Interface edits in a nanobody designed against LAMTOR5

The target was late endosomal/lysosomal adaptor and MAPK and MTOR activator 5 (LAMTOR5) from Parachela, possibly a single domain of it. Its site comprised a helical stretch and neighbouring strands and loops.

Target sequence: MEAQLEKNIREVMNQPQVTGAMCIDRKGLCLTAKGNADSSAAGFLSEISKFANQIVSSDGDSPVVALEYSKSQILLKGGESVCTVIYKEKQQK

Starting nanobody sequence: QVQLQESGGGLVQAGGSLRLSCAASGSSGPIDDWGWYRQAPGKQREFVAISVGTLTYVAGSVKGRFTISRDNAKNTVYLQMNSLEPEDTAVYYCNVIYDIKHYWGQGTQVTVSA

The two are predicted to dock like this:
Amino acid sequence: MEAQLEKNIREVMNQPQVTGAMCIDRKGLCLTAKGNADSSAAGFLSEISKFANQIVSSDGDSPVVALEYSKSQILLKGGESVCTVIYKEKQQK
Amino acid sequence: QVQLQESGGGLVQAGGSLRLSCAASGSSGPIDDWGWYRQAPGKQREFVAISVGTLTYVAGSVKGRFTISRDNAKNTVYLQMNSLEPEDTAVYYCNVIYDIKHYWGQGTQVTVSA
């Protein structure tokens, strides 16, 4: 786990409405988790991200998956070596 | 607090079928993200199937034999297991994500005899 990964997660945590963040390896193991990220879900979230990649045939470009709840969302993006997970509050308008 | 109740496990001969159910209670709205995992003795828990939104996906090792489905009116997910083999013997767990929290069931034993 590299200092760059920790720096990237820290930058994500500073963005508006982000309440948690997590990185997951190719085996479904949580590498780092911040805020309200639920590391017990790492395997499940990584499988959802892998499935999304199989459905969307995009050269080298993984889709962003959004799991939507009434006041919150979880965003997933698969990468070559890690799946990135972001927990956000939705704007209320 | 979501609570999950699995049922439908048991002992079955190789080549047989079982249908597992997992009923959720305690949610104030619909559950849209369901999964099945299994764990054989001495092995790591492994992915079996997910139902997310209108989409379903099963692990390659059970493709063509297992089907995941759900009944939103009953807040229940199912795993239909056909052509069972002794290597399918495991405790089967359902899990869900609801309102950003992850929940596991207590598991139901499936035993497939030769």

Numbering runs sequentially along each chain, without an antibody scheme. All structures and binding changes came from computational prediction, and none was measured in the lab.

Initially, the nanobody's CDR2 lay against target Phe44, Ile48 and Phe51, with framework Tyr37 and Phe47 alongside. CDR3 spanned target Asp38, Ser40, Ala41, Phe44, Leu45, Tyr69, Ile74 and Tyr87, while Asp33 in CDR1 hydrogen-bonded to target Tyr69. Each step edited the nanobody and was compared with the template, the best design up to that point.

The first step, Y98P in CDR3, was predicted to weaken binding greatly. Tyr98 had only grazed target Tyr69, yet the variant could not be placed reliably. Proline restricts the backbone, which may have mattered in this background, but the contacts did not explain the loss.

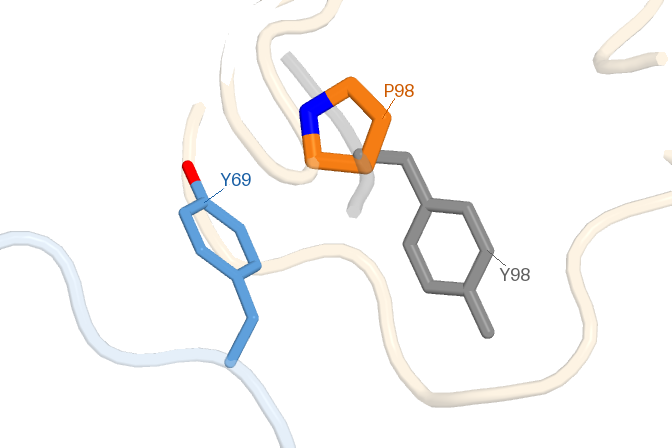
Y98P near target Tyr69, overlaid on the template's pose, with the old side chain gray, the new one orange and target residues blue. Each close-up shows one of several predicted models, with close polar atoms joined by dashes; the text goes by what most predictions agree on, which may be fewer bonds.

G35I in CDR1 with I97Y in CDR3 scored far below the template. Gly35 had lain just within reach of target Phe44, and Ile97 had rested against target Phe44 and Leu45. No dependable complex emerged, perhaps because added bulk at either position crowded this hydrophobic patch.

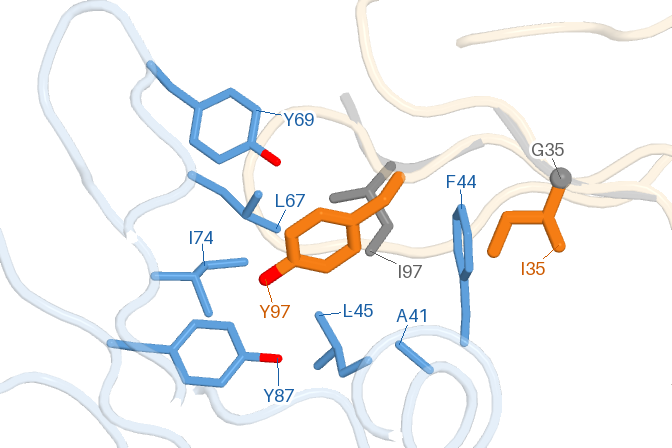
I97Y and G35I overlaid on the template's pose, with target Phe44, Leu45 and Tyr69 among the residues drawn.

Y57A in CDR2 with H102L in CDR3 was predicted to strengthen binding greatly, and became the template. Ala57 still reached target Phe51. Leu102 gave up histidine's hydrogen bonds to target Ser40, kept the backbone bond to Asp38 and the contact with Ala41, and added Phe44. Nanobody Tyr37 lost its hydrogen bond to the target Gly43 backbone but settled against Phe44, while nanobody Phe47 and Ile97 gained target Phe51 and Tyr69, respectively. Better nonpolar packing plausibly outweighed the lost hydrogen bonds, although neither edit could be credited alone.

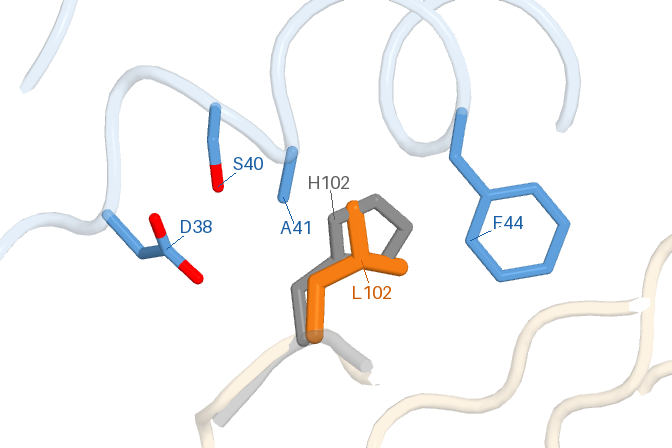
H102L beside target Asp38, Ser40, Ala41 and Phe44.

I50L in CDR2 was predicted to be beneficial and was carried forward. Like isoleucine, leucine contacted target Phe44 and Ile48, but it exchanged Phe51 for Glu47, and nanobody Asn95 eased away from target Phe44. The two side chains differ in branching rather than size, so the gain probably reflected shape.

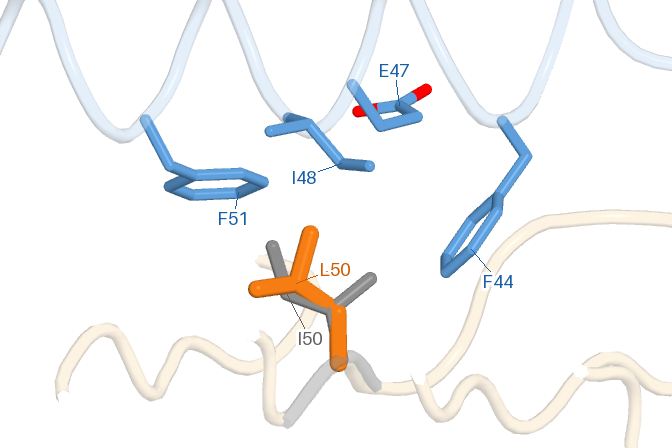
I50L among target Phe44, Glu47, Ile48 and Phe51.

With L55G in CDR2 and I97V in CDR3, the nanobody was expected to be a much weaker binder. Leu55 had covered target Phe51, Ala52 and Ile55, and Ile97 had met target Phe44, Leu45 and Tyr69. Neither smaller replacement held a consistent contact, the nanobody shifted, and its Phe47 left target Phe51. Trimming both loops apparently removed hydrophobic anchorage.

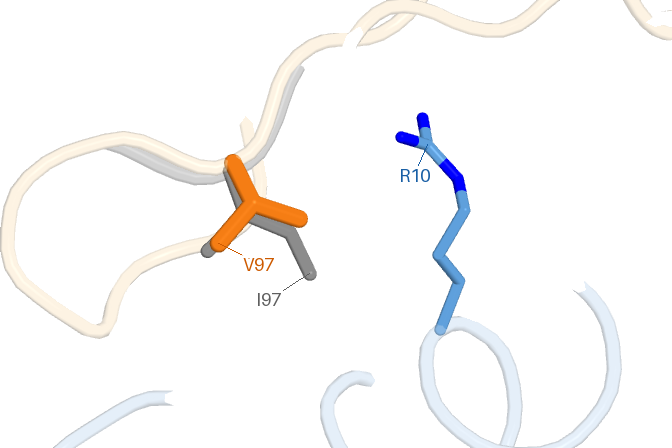
I97V with target Arg10, the template nanobody overlaid on the new pose.

D33N in CDR1 with I100W in CDR3 also scored far below the template, leaving the binding mode uncertain. Asp33 had hydrogen-bonded to target Tyr69, which asparagine could in principle also do. Ile100 had nestled among target Tyr69, Ile74 and Tyr87, where an indole may have been too large, though the edits were not separated.

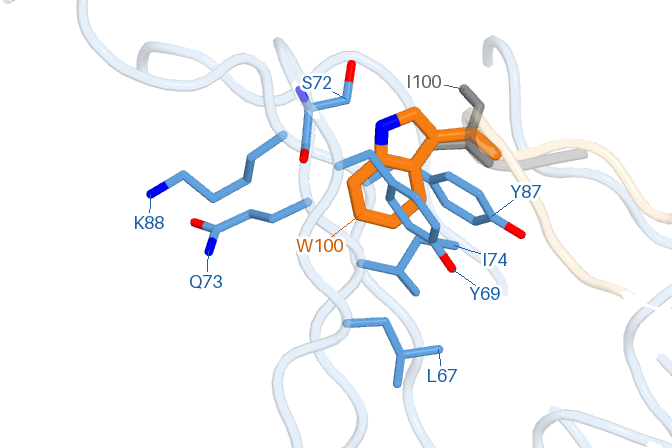
I100W overlaid on the template's pose, near target Tyr69, Ile74 and Tyr87.

The next step paired A57R in CDR2 with the CDR3 reversion L102H and was predicted to be strongly deleterious. Ala57 had adjoined target Phe51, and Leu102 had met target Asp38 and Ala41. The variant found no convincing placement, consistent with a charged or polar group suiting one or both sites poorly.

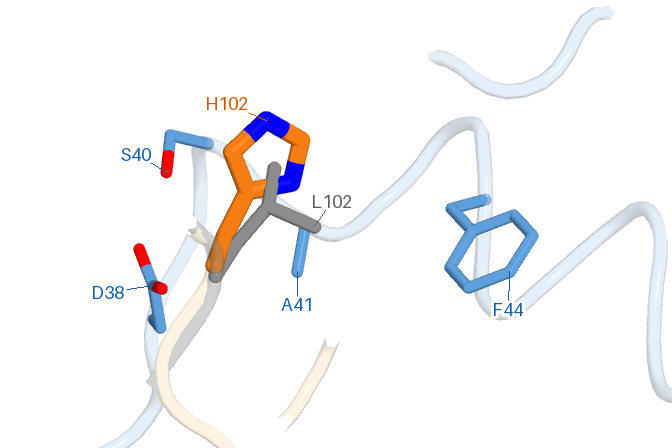
L102H overlaid on the template's pose, beside target Asp38, Ser40, Ala41 and Phe44.

N95S with D99N, both in CDR3, was predicted to weaken binding. Position 95 remained marginal to target Phe44, and Asn99 brushed target Ser70 as well as Tyr69, which aspartate had skimmed. Nanobody Val52 gained target Phe44. These small changes offered no clear explanation.

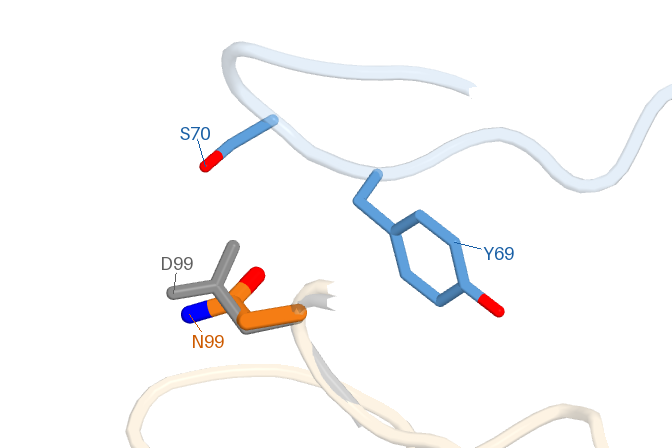
D99N near target Tyr69 and Ser70.

L50Q with V52A in CDR2 was expected to give a far weaker binder. Leu50 had lain against target Phe44, Glu47 and Ile48, and Val52 against Ile48. The modelled arrangement became unreliable, possibly because a polar amide and a shorter side chain covered this largely nonpolar helix face less well.

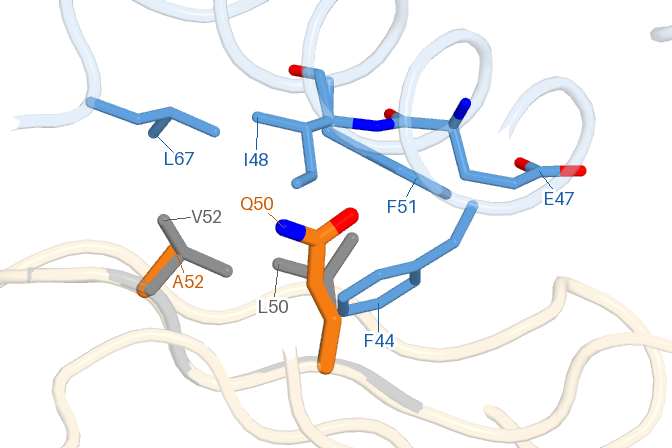
L50Q and V52A overlaid on the template's pose, near target Phe44, Glu47, Ile48 and Phe51.

W34Y in CDR1 with I100Y in CDR3 scored far below the template and could not be positioned with confidence. Trp34 had made only glancing contact with target Phe44. This second aromatic replacement of Ile100 again suggested limited room among target Tyr69, Ile74 and Tyr87, but losing the tryptophan could also have disturbed CDR1.

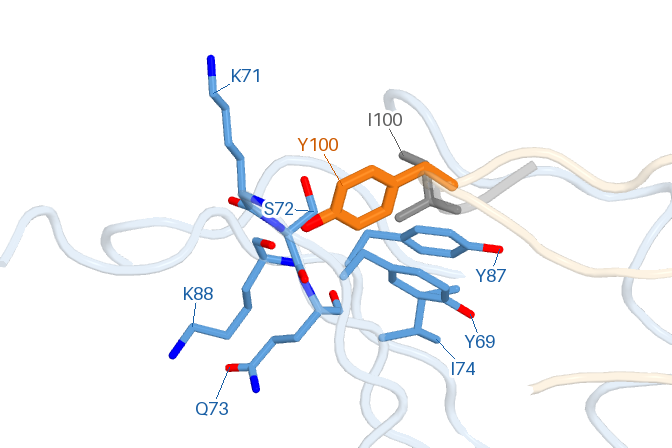
I100Y overlaid on the template's pose, near target Tyr69, Ser72, Ile74 and Tyr87.

I97W with D99L in CDR3 was predicted to weaken binding sharply, and yielded no trustworthy complex. Asp99 had been peripheral to target Tyr69, whereas Ile97 had fitted between target Phe44, Leu45 and Tyr69. Every replacement of Ile97, larger or smaller, had accompanied a large drop, suggesting a close fit, although each came with another edit.

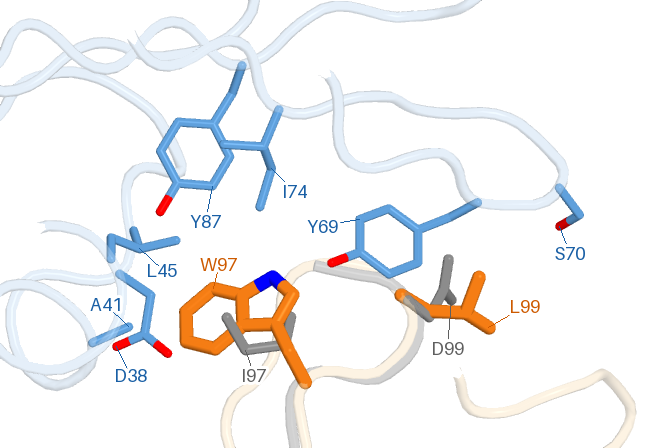
I97W and D99L overlaid on the template's pose, with target Ala41, Leu45 and Tyr69 among the residues drawn.

D33F in CDR1 with N95W in CDR3 was predicted to be strongly deleterious. Phenylalanine could not reproduce the hydrogen bond from Asp33 to target Tyr69, and tryptophan added a large ring where Asn95 had skirted target Phe44. Either might explain why the complex was poorly defined.

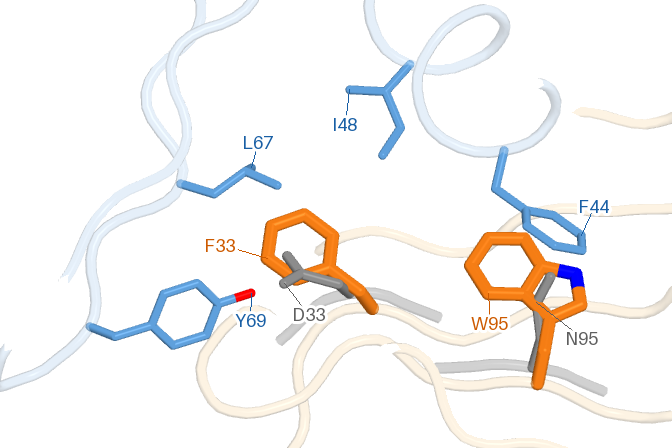
D33F and N95W with target Phe44, Ile48, Leu67 and Tyr69.

V52H in CDR2 with L102I in CDR3 was predicted to be neutral, and the template was retained. His52 kept target Ile48 and added Val65 and Leu67, while Ile102 kept target Asp38 and Ala41 and added Ser40 and Phe44. Nanobody Asp33, Leu50 and Asn95 gained target Leu67, Phe51 and Phe44, respectively. However, target Tyr69 lost both its hydrogen bond to Asp33 and its contact with Ile97, which may have offset the broader packing.

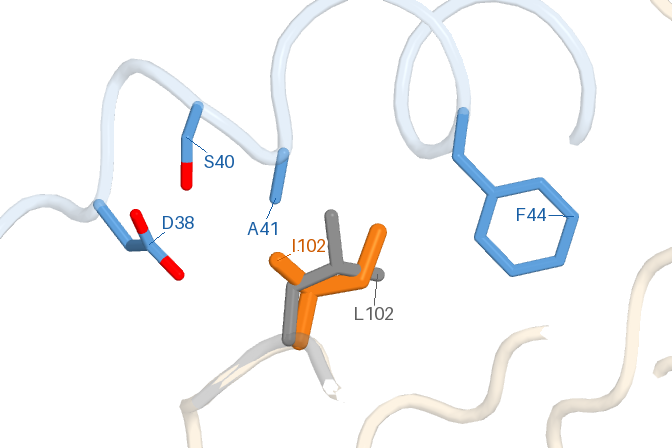
L102I beside target Asp38, Ser40, Ala41 and Phe44.

L50E in CDR2 alone scored far below the template, with no credible docking. It put a carboxylate where leucine had met target Phe44, Ile48 and the like-charged Glu47. Charge burial and repulsion were likely causes, in keeping with the earlier glutamine variant.

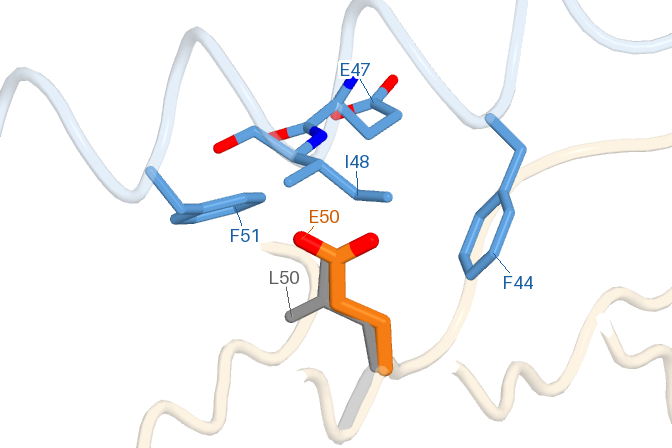
L50E overlaid on the template's pose, among target Phe44, Glu47, Ile48 and Phe51.

L55M in CDR2 left predicted binding essentially unchanged and was not kept. Methionine preserved leucine's contacts with target Phe51, Ala52 and Ile55 and extended to Ile48. This patch seemed to accept either sizeable hydrophobic side chain.

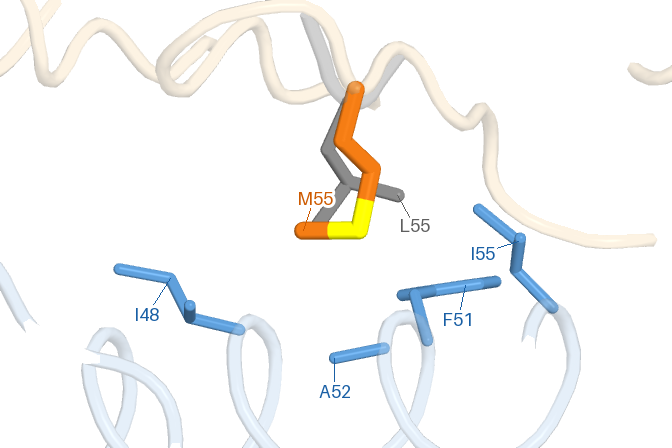
L55M against target Ile48, Phe51, Ala52 and Ile55.

D33N in CDR1 with Y98P in CDR3 was predicted to strengthen binding, and became the template. Asn33 kept the hydrogen bond to target Tyr69 and added contact with Phe44, while Pro98 remained peripheral to Tyr69. New hydrogen bonds joined the nanobody's Ile97 backbone to target Tyr69 and its Asp99 to target Ser72. Nanobody Asn95 regained target Phe44 as Leu50 lost it, and Ile97 and Ile100 ceased packing against target Tyr69. Proline may have favored a loop shape suited to these bonds. Both edits had appeared in much poorer variants, so their effects seemed to depend on the surrounding sequence.

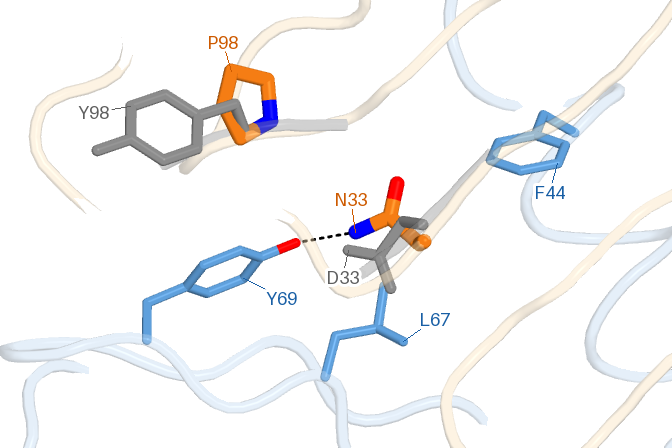
D33N and Y98P with target Phe44, Leu67 and Tyr69.

N33M in CDR1 was expected to make a weaker binder. Methionine lay against target Leu67 and Tyr69 but lost asparagine's Tyr69 hydrogen bond and Phe44 contact, although nanobody Leu50 recovered target Phe44. As with the phenylalanine variant, the result suggested that position 33 was better served by a polar group.

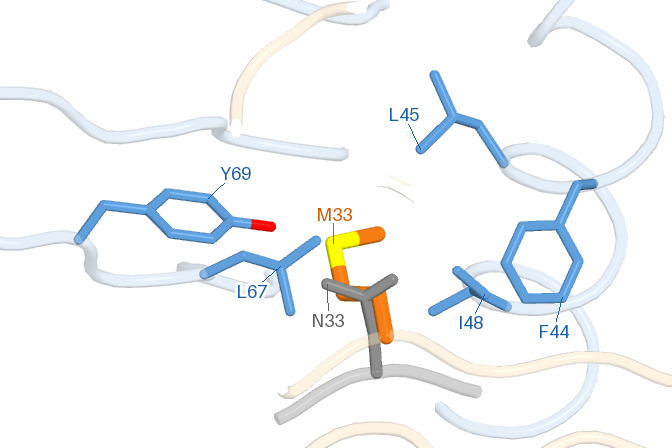
N33M near target Phe44, Leu67 and Tyr69.

V58I in CDR2 scored level with the template and was not adopted. Both side chains scarcely reached target Phe51, so the extra carbon probably had little to act on.

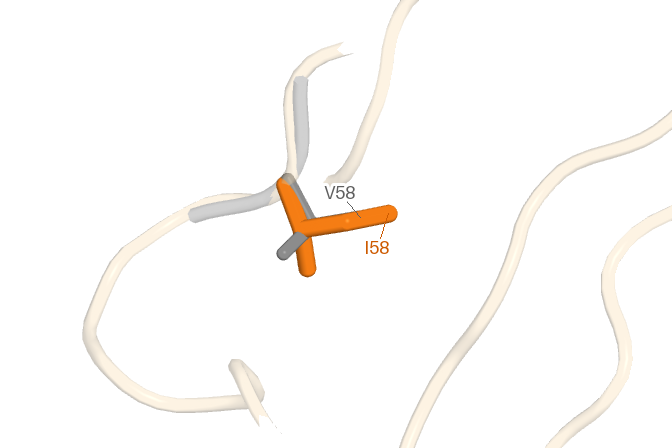
V58I, with no target residue close enough to be drawn.

The best design overall carried D33N, I50L, Y57A, Y98P and H102L. It scored far above the starting nanobody, and its interface was predicted with confidence.

Final nanobody sequence: QVQLQESGGGLVQAGGSLRLSCAASGSSGPIDNWGWYRQAPGKQREFVALSVGTLTAVAGSVKGRFTISRDNAKNTVYLQMNSLEPEDTAVYYCNVIPDIKLYWGQGTQVTVSA

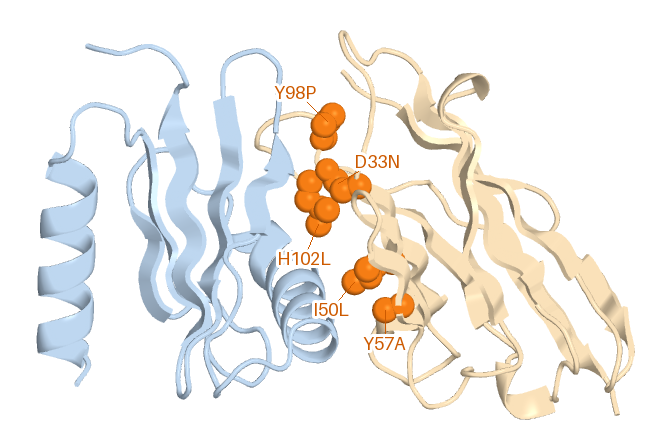
The final complex, with the target pale blue, the nanobody pale orange and side chains differing from the start as orange spheres.

Overall, the predictions favored moderately sized nonpolar side chains across the target's helical face: leucine at nanobody position 50 against target Glu47 and Ile48, leucine or methionine at 55 over target Phe51, Ala52 and Ile55, isoleucine at 97 against target Phe44 and Leu45, and leucine or isoleucine at 102 beside target Ala41. Framework Tyr37 and Phe47 flanked these contacts, and nanobody Ile100 finished against target Asn36 and Tyr87. Alanine at 57 and proline at 98 were favored within particular combinations.

The preferred design also made hydrogen bonds from Asn33 and the Ile97 backbone to target Tyr69, from Asp99 to target Ser72, and from the Leu102 backbone to target Asp38. Single edits argued against an acid at 50 and, less strongly, methionine at 33. Paired edits, with less certain attribution, argued against aromatics at 33, 95, 97 or 100, shrinking 55 and 97 together, and combining arginine at 57 with histidine at 102.